# Substitutions in a minibinder against a Bacteroidota RNA-binding protein

The target was an RNA-binding protein from Bacteroidota, or possibly one domain of it. Its site was a mostly helical surface of mixed nonpolar and charged side chains, bordered by loop and strand residues.

Target sequence: MRRSNTRSISEVIKEYVEAFKLKGKLGEVKVINGWSDVVGEKIAARTLEIKIFNRKLYVKIQSSIIRQELFMIRTELVKRLNEKAGDNVIDDLAFF

The binder had 64 residues, arranged as two helices joined by a loop.

Starting sequence: MSIPELIREIREGLAELDEVMRRAKEEDPEGGLQANPAARRERRAIIRRLDRLQAEAERKLAAQ

In silico complex, binder last:
């Protein structure tokens, strides 16, 4: 059935739920894409994998020295990554 | 653009970002995921478009 500008409460709720889900996914993409802006090109080039699960950013970097340096400032990294995303996307950062 | 159309466009753009990341990894499996400048430029362009679409969708939902 086609409805022009008349929308049921169910349809509106479904639109809100889907839009909210997509906003969350876009936030995660912004965090991941903002990694290079926050850590710089040289560290970004050494970042082998980067992913988010359960509000935690997981980063694979082959250099133990760089991992140690980034771990020391991880709270500031989380803050800056959320700022770049424009949303409170992650709570923590871990290395694997 | 209608709210359903905006939602569809955003979903498609997110899938496009996944594809860009997948293709970059296939081209250089040993390289860093963030190292490919062309892939990074493509991702940034898509994200800028998605930001505009998301802002428009939120504006229209608020007006409902």
């Amino acid at each position: 059935m086609r409805r022009s500008n008349t929308r049921s409460i169910s349809e509106v709720i479904k639109e809100y739920v889907e839009a909210f889900k997509l906003k969350g996914k876009l936030g995660e993409v912004k965090v991941i894409n903002g990694w290079s802006d926050v850590v710089g090109e040289k560290i970004a080039a050494r970042t082998l994998e980067i992913k988010i699960f359960n509000r935690k950013l997981y980063v694979k970097i082959q250099s133990s020295i760089i991992r140690q340096e980034l771990f020391m400032i991880r709270t500031e990294l989380v803050k800056r990554l959320n700022e770049k995303a424009g949303d409170n996307v992650i709570d923590d950062l871990a290395f694997f | 653009m209608s709210i359903p159309e905006l939602i569809r466009e955003i979903r498609e753009g997110l899938a496009e970002l996944d594809e860009v990341m997948r293709r970059a990894k296939e081209e250089d499996p040993e390289g860093g995921l963030q190292a490919n400048p062309a892939a990074r430029r493509e991702r940034r362009a898509i994200i800028r478009r998605l930001d505009r679409l998301q802002a428009e969708a939120e504006r229209k939902l608020a007006a409902q």

Every structure and every effect on binding here came from computational prediction, not measurement. At each step, a script made substitutions in the incumbent, the best binder so far, and the variant was compared with it.

## Step 1: arginine 43 to leucine

Predicted affinity rose with this substitution in the second helix, and it was carried forward. Arginine had hydrogen-bonded to target Asn33, whereas leucine rested against it. The binder's loop residue Gln34 also gained contact with target Trp35 and Thr47, so the benefit may have come partly from a better-seated loop.

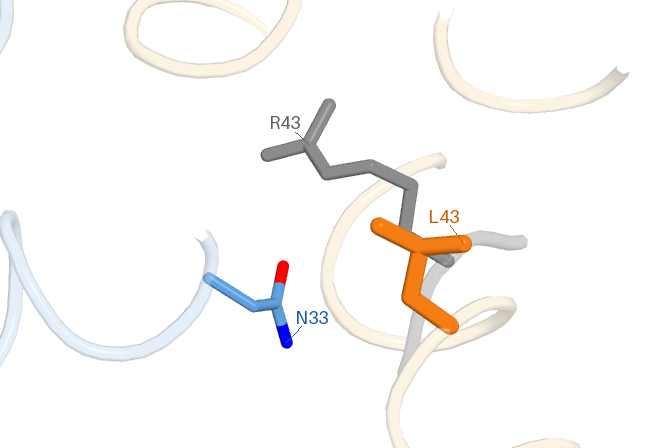
Arginine 43 to leucine beside target Asn33, with the old side chain gray, the new one orange and the target blue. Throughout, dashed lines are the polar contacts of just the one model drawn; some don't hold up in repeat predictions, and the text doesn't count them.

## Step 2: isoleucine 7 to methionine, arginine 40 to asparagine

Predicted affinity fell sharply, and the pair was discarded. In the first helix, Met7 kept target Glu18 but exchanged Glu15 for Ala19 and Leu22. In the second, Arg40 had hydrogen-bonded to target Asn33 and Ser36 and formed a salt bridge with Glu41, while the shorter, neutral asparagine only grazed Asn33. Losing that network was a plausible cause, though neither substitution was tested alone.

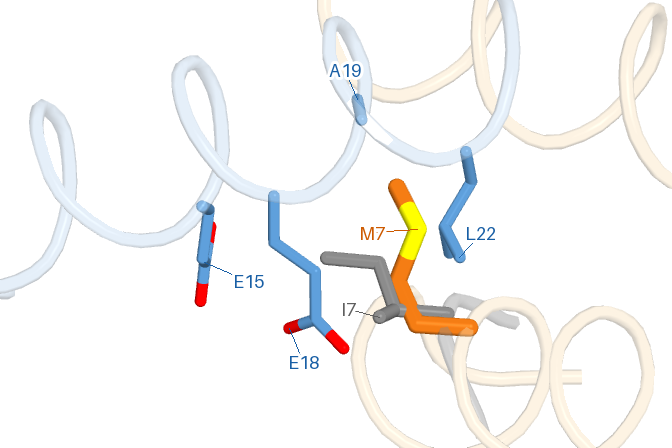
Isoleucine 7 to methionine among target Glu15, Glu18, Ala19 and Leu22.

## Step 3: aspartate 51 to glutamate, glutamine 54 to valine

Together these second-helix substitutions raised predicted affinity and entered the incumbent. Glu51 preserved the salt bridge to target Lys30 with a longer side chain. Val54 gave up a hydrogen bond to the backbone of target Ala19 but stayed against Lys23, whose hydrocarbon stem can suit a nonpolar neighbor. No new contact explained the gain.

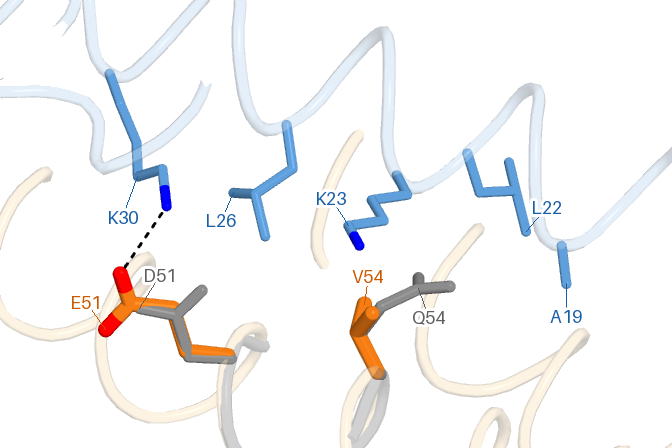
Glutamine 54 to valine and aspartate 51 to glutamate, with target Ala19, Leu22, Lys23, Leu26 and Lys30.

## Step 4: isoleucine 3 to leucine, arginine 11 to methionine, leucine 43 to methionine

Predicted affinity was essentially unchanged, so the incumbent stayed. Leu3 in the first helix and Met43 in the second retained their target partners, Glu15 and Asn33. Met11 traded a salt bridge with target Glu18 for nonpolar contact with Leu22, and the gains and losses may have balanced.

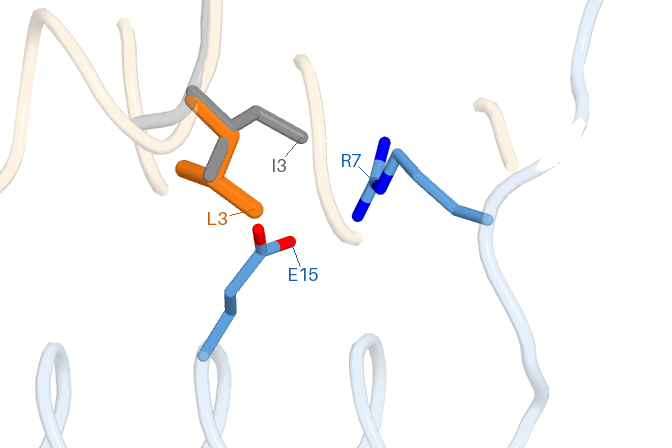
Isoleucine 3 to leucine near target Arg7 and Glu15.

## Step 5: arginine 11 to methionine, glutamate 30 to aspartate, glutamate 51 to isoleucine

A large fall in predicted affinity ruled this variant out. It could not be placed reliably on the target, leaving its contacts unknown. Binder Met11 had been tolerated in step 4, and the loop's Glu30 had only brushed target Thr47 and Leu48. Suspicion therefore rested on Ile51, which could not form a salt bridge with target Lys30.

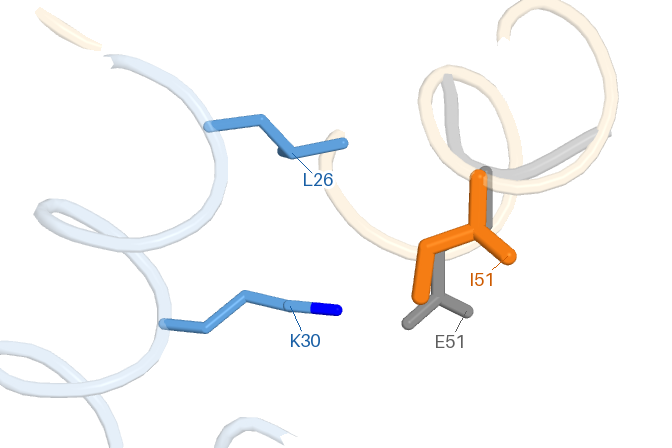
Glutamate 51 to isoleucine, overlaid on the incumbent's pose beside target Leu26 and Lys30.

## Step 6: leucine 43 to glutamine, valine 54 to methionine, alanine 57 to leucine

Predicted affinity rose, and all three second-helix substitutions were kept. Gln43 restored a hydrogen bond to target Asn33 without adding charge. Met54 reached target Ala19 and Leu22 as well as Lys23, and Leu57 met Ala19 where alanine had made no lasting contact. Fuller coverage of this nonpolar patch probably helped, but the contributions could not be separated.

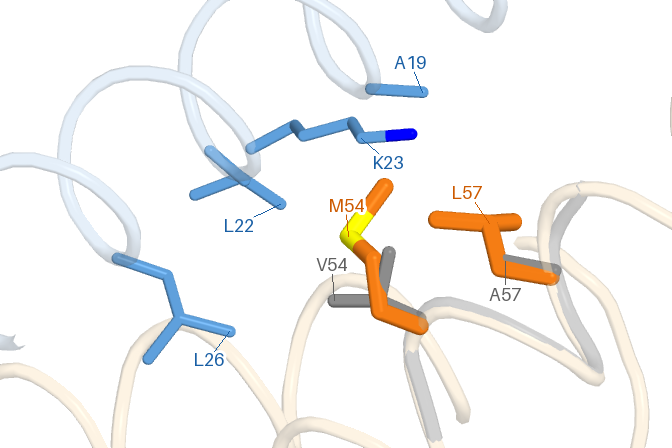
Valine 54 to methionine and alanine 57 to leucine, with target Ala19, Leu22, Lys23 and Leu26.

## Step 7: isoleucine 7 to arginine, arginine 40 to lysine

This pair lowered predicted affinity and was dropped. Binder Arg7 touched target Leu22 but no longer Glu15 or Glu18. Lys40 kept the hydrogen bond to target Ser36 while losing Asn33 and the Glu41 salt bridge. Positive charge alone seemed unable to replace arginine's branched tip, which can engage several partners at once.

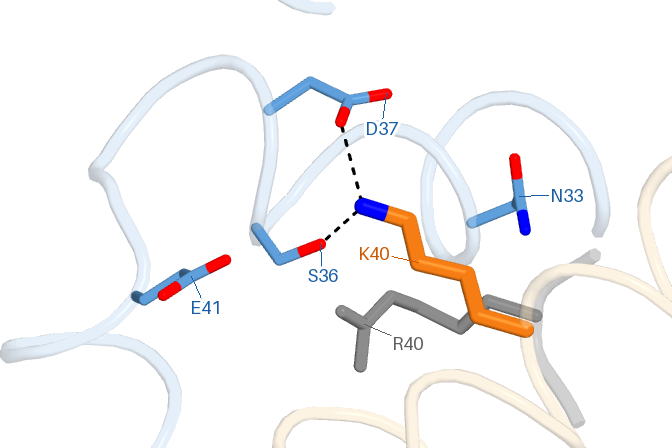
Arginine 40 to lysine beside target Asn33, Ser36, Asp37 and Glu41.

## Step 8: glutamine 64 to isoleucine

Changing the binder's last residue left predicted affinity about level, and glutamine was retained. Isoleucine still lay against target Val12 but could not hydrogen-bond to Arg7, which suggested that this bond added little.

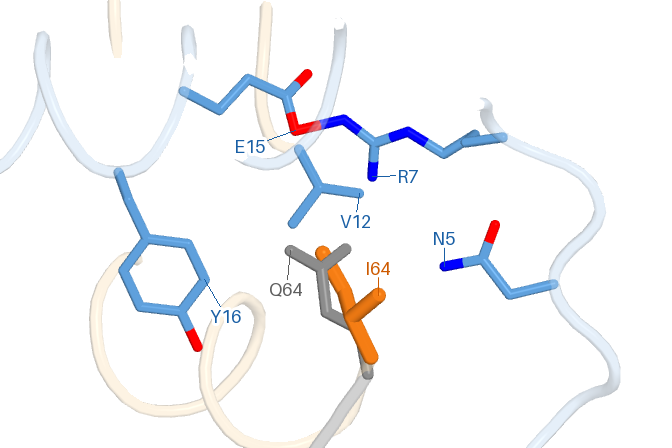
Glutamine 64 to isoleucine near target Arg7, Val12, Glu15 and Tyr16.

## Step 9: glutamine 34 to tyrosine, arginine 40 to phenylalanine, methionine 54 to tyrosine

With these aromatic substitutions predicted affinity fell, and none was kept. In the loop, Tyr34 preserved glutamine's contacts and added target Ser36. Binder Tyr54 added target Leu26 and a hydrogen bond to the Ala19 backbone. Phe40, however, merely leaned on target Asn33, and the loss of arginine's polar network may have outweighed those additions.

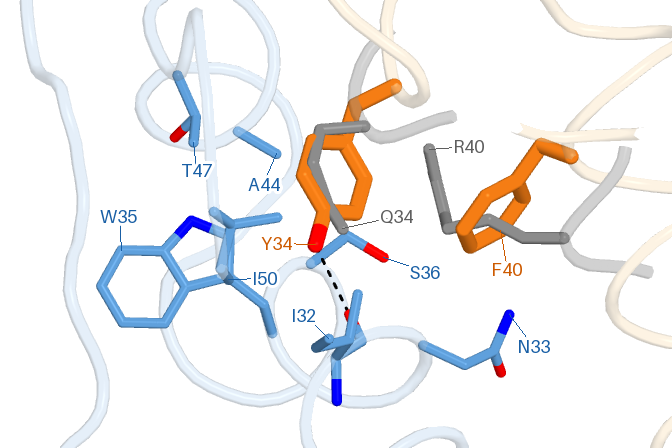
Glutamine 34 to tyrosine and arginine 40 to phenylalanine, with target Ile32, Asn33, Trp35, Ser36, Ala44, Thr47 and Ile50.

## Step 10: proline 37 to lysine, glutamate 51 to aspartate

Predicted affinity held steady, and the incumbent remained. Early in the second helix, Lys37 only skimmed target Glu41, as proline had. Asp51 maintained the salt bridge to target Lys30, so either acidic side chain appeared adequate.

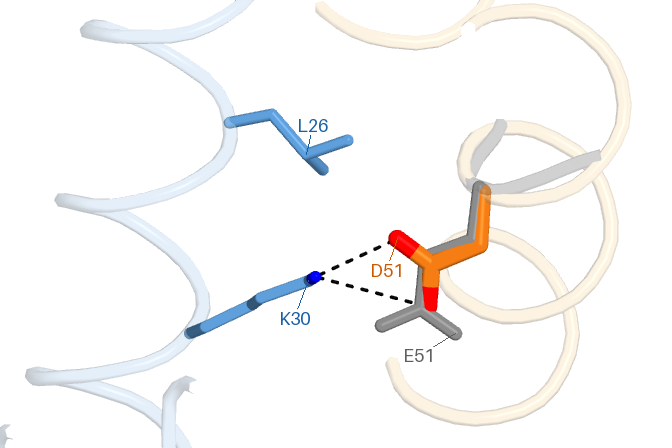
Glutamate 51 to aspartate beside target Leu26 and Lys30.

## Step 11: isoleucine 47 to valine, glutamate 51 to glycine, leucine 61 to glutamate

Predicted affinity fell steeply, and these second-helix substitutions were discarded. Ile47 had spanned target Leu26, Val29, Lys30 and Asn33, but the smaller valine reached only Lys30. Gly51 lost the salt bridge, and glycine also tends to destabilize helices. Glu61 still touched target Tyr16 but lost the backbone hydrogen bond to it and the contact with Glu15. Any of these losses could have mattered.

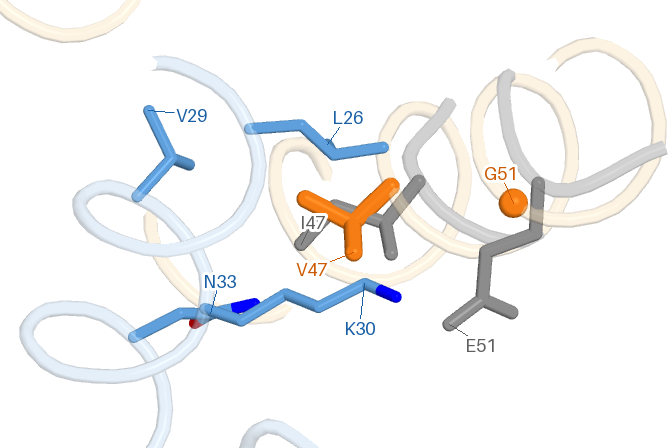
Isoleucine 47 to valine and glutamate 51 to glycine, with target Leu26, Val29, Lys30 and Asn33.

## Step 12: glutamate 58 to phenylalanine

Predicted affinity scarcely moved with this second-helix substitution, which was not adopted. Phenylalanine gave up the salt bridge to target Lys23 and lay across Ala19, Phe20 and Lys23. The added nonpolar contact may have compensated for the lost charge pair.

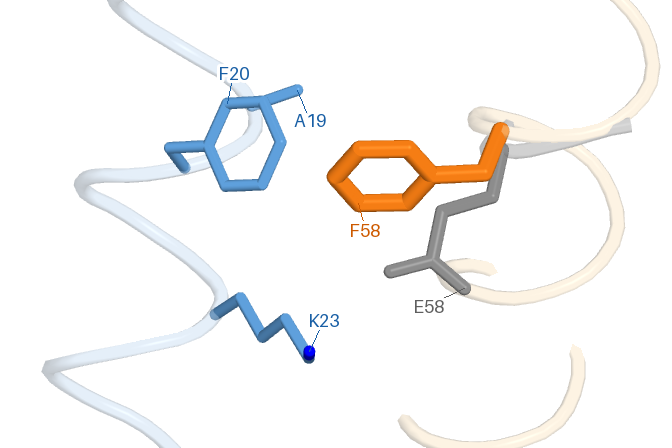
Glutamate 58 to phenylalanine beside target Ala19, Phe20 and Lys23.

## Step 13: lysine 25 to tyrosine, glutamine 43 to glutamate, alanine 62 to arginine

The incumbent stayed after a large fall in predicted affinity. In the binder's first helix, Lys25 had hydrogen-bonded to the backbone of target Leu48, whereas tyrosine found no stable partner. Glu43 still bonded to target Asn33, and Arg62, like alanine, hardly reached target Tyr16. Binder Gln34 also lost target Trp35 and its bond to the Ile32 backbone, so a loosened loop, the new charge at position 43, or both may have contributed.

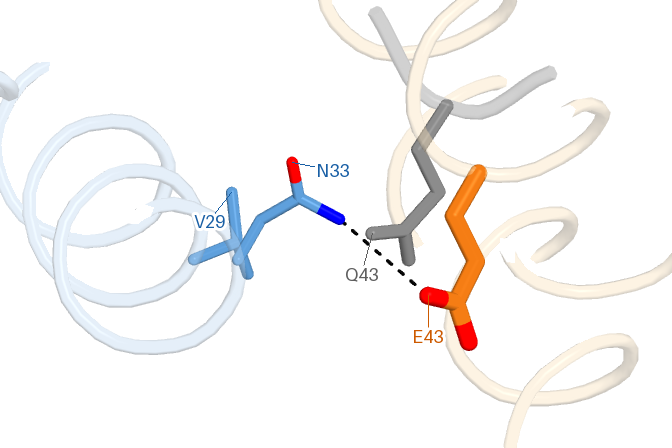
Glutamine 43 to glutamate beside target Val29 and Asn33.

## Step 14: leucine 57 to phenylalanine

Predicted affinity was about the same, and leucine stayed in the second helix. The larger ring met target Ala19, as leucine had, and found no further partner. Meanwhile, binder Ile7 and Leu14 lost touch with target Leu22.

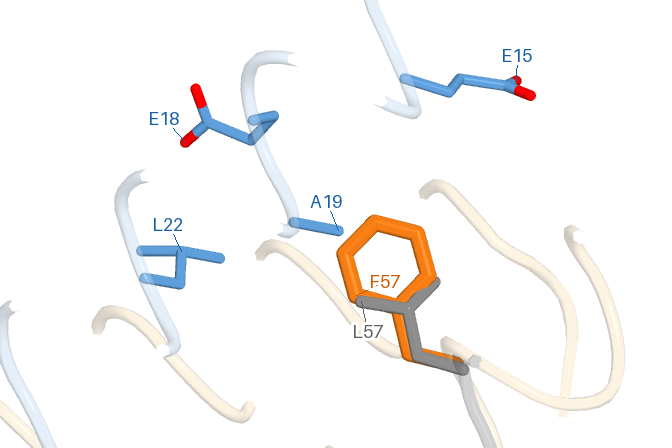
Leucine 57 to phenylalanine among target Glu15, Glu18, Ala19 and Leu22.

## Step 15: glutamine 43 to arginine, glutamate 58 to lysine

These substitutions brought a fall in predicted affinity and were dropped. Binder Arg43 kept the hydrogen bond to target Asn33, but Lys58 lost contact with target Lys23. Because removing that salt bridge had been tolerated in step 12, repulsion between the lysines, lost packing or the charge at position 43 seemed likelier explanations.

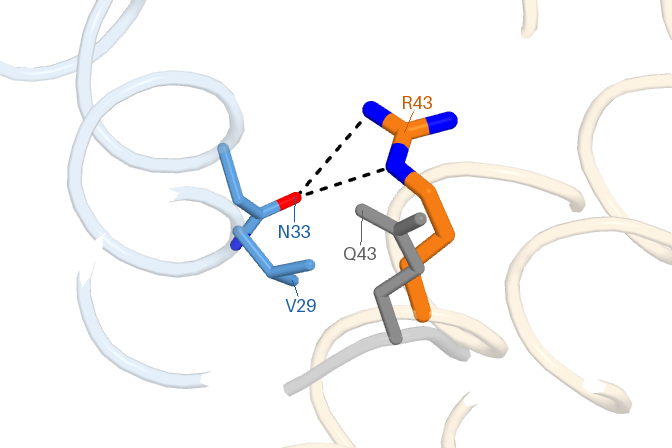
Glutamine 43 to arginine beside target Val29 and Asn33.

## Step 16: leucine 33 to arginine, methionine 54 to phenylalanine, glutamate 58 to aspartate

Predicted affinity fell far below that of the incumbent, which was retained. The binder's loop residue 33 stayed at the fringe of the interface, and Asp58 preserved the salt bridge to target Lys23. Phe54 exchanged target Ala19 for Leu26, while binder Lys25 and Gln34 lost their bonds to the target backbone. The rigid ring or the new loop charge may have shifted the binder, but the contacts did not single out a cause.

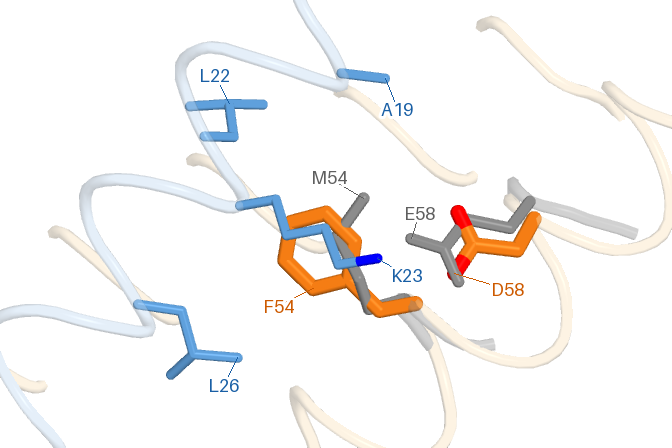
Methionine 54 to phenylalanine and glutamate 58 to aspartate, with target Ala19, Leu22, Lys23 and Leu26.

## The final design

The best design was the incumbent from step 6, with predicted affinity far above the start and a confidently modelled interface. It carried arginine 43 to glutamine, aspartate 51 to glutamate, glutamine 54 to methionine and alanine 57 to leucine.

Final sequence: MSIPELIREIREGLAELDEVMRRAKEEDPEGGLQANPAARREQRAIIRRLERLMAELERKLAAQ

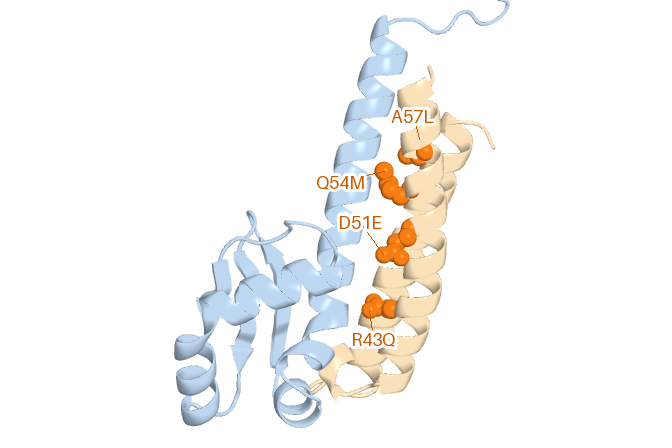
The final complex, with the target pale blue, the binder pale orange and the side chains that differ from the start as orange spheres.

## What this target wanted from a binder

The predictions favored nonpolar side chains along target Ala19, Leu22, Leu26 and Val29, supplied by binder Ile7, Ile10, Leu14, Leu17, Ile47, Leu50, Met54 and Leu57. Around that stripe, they favored arginine at binder position 40 for target Ser36 and Glu41, either acid at 51 for target Lys30, and an uncharged residue at 43 facing target Asn33. Binder Lys25 and Gln34 made hydrogen bonds to the target backbone, and these were often lost when predicted affinity fell.

The changes to avoid, inferred from combined substitutions, were replacing Arg40, removing the acid at 51, shortening Ile47, and placing a charge at 43, an aromatic ring at 54 or lysine at 58. Phenylalanine at 57 or 58 and isoleucine at 64 were tolerated but brought no predicted gain.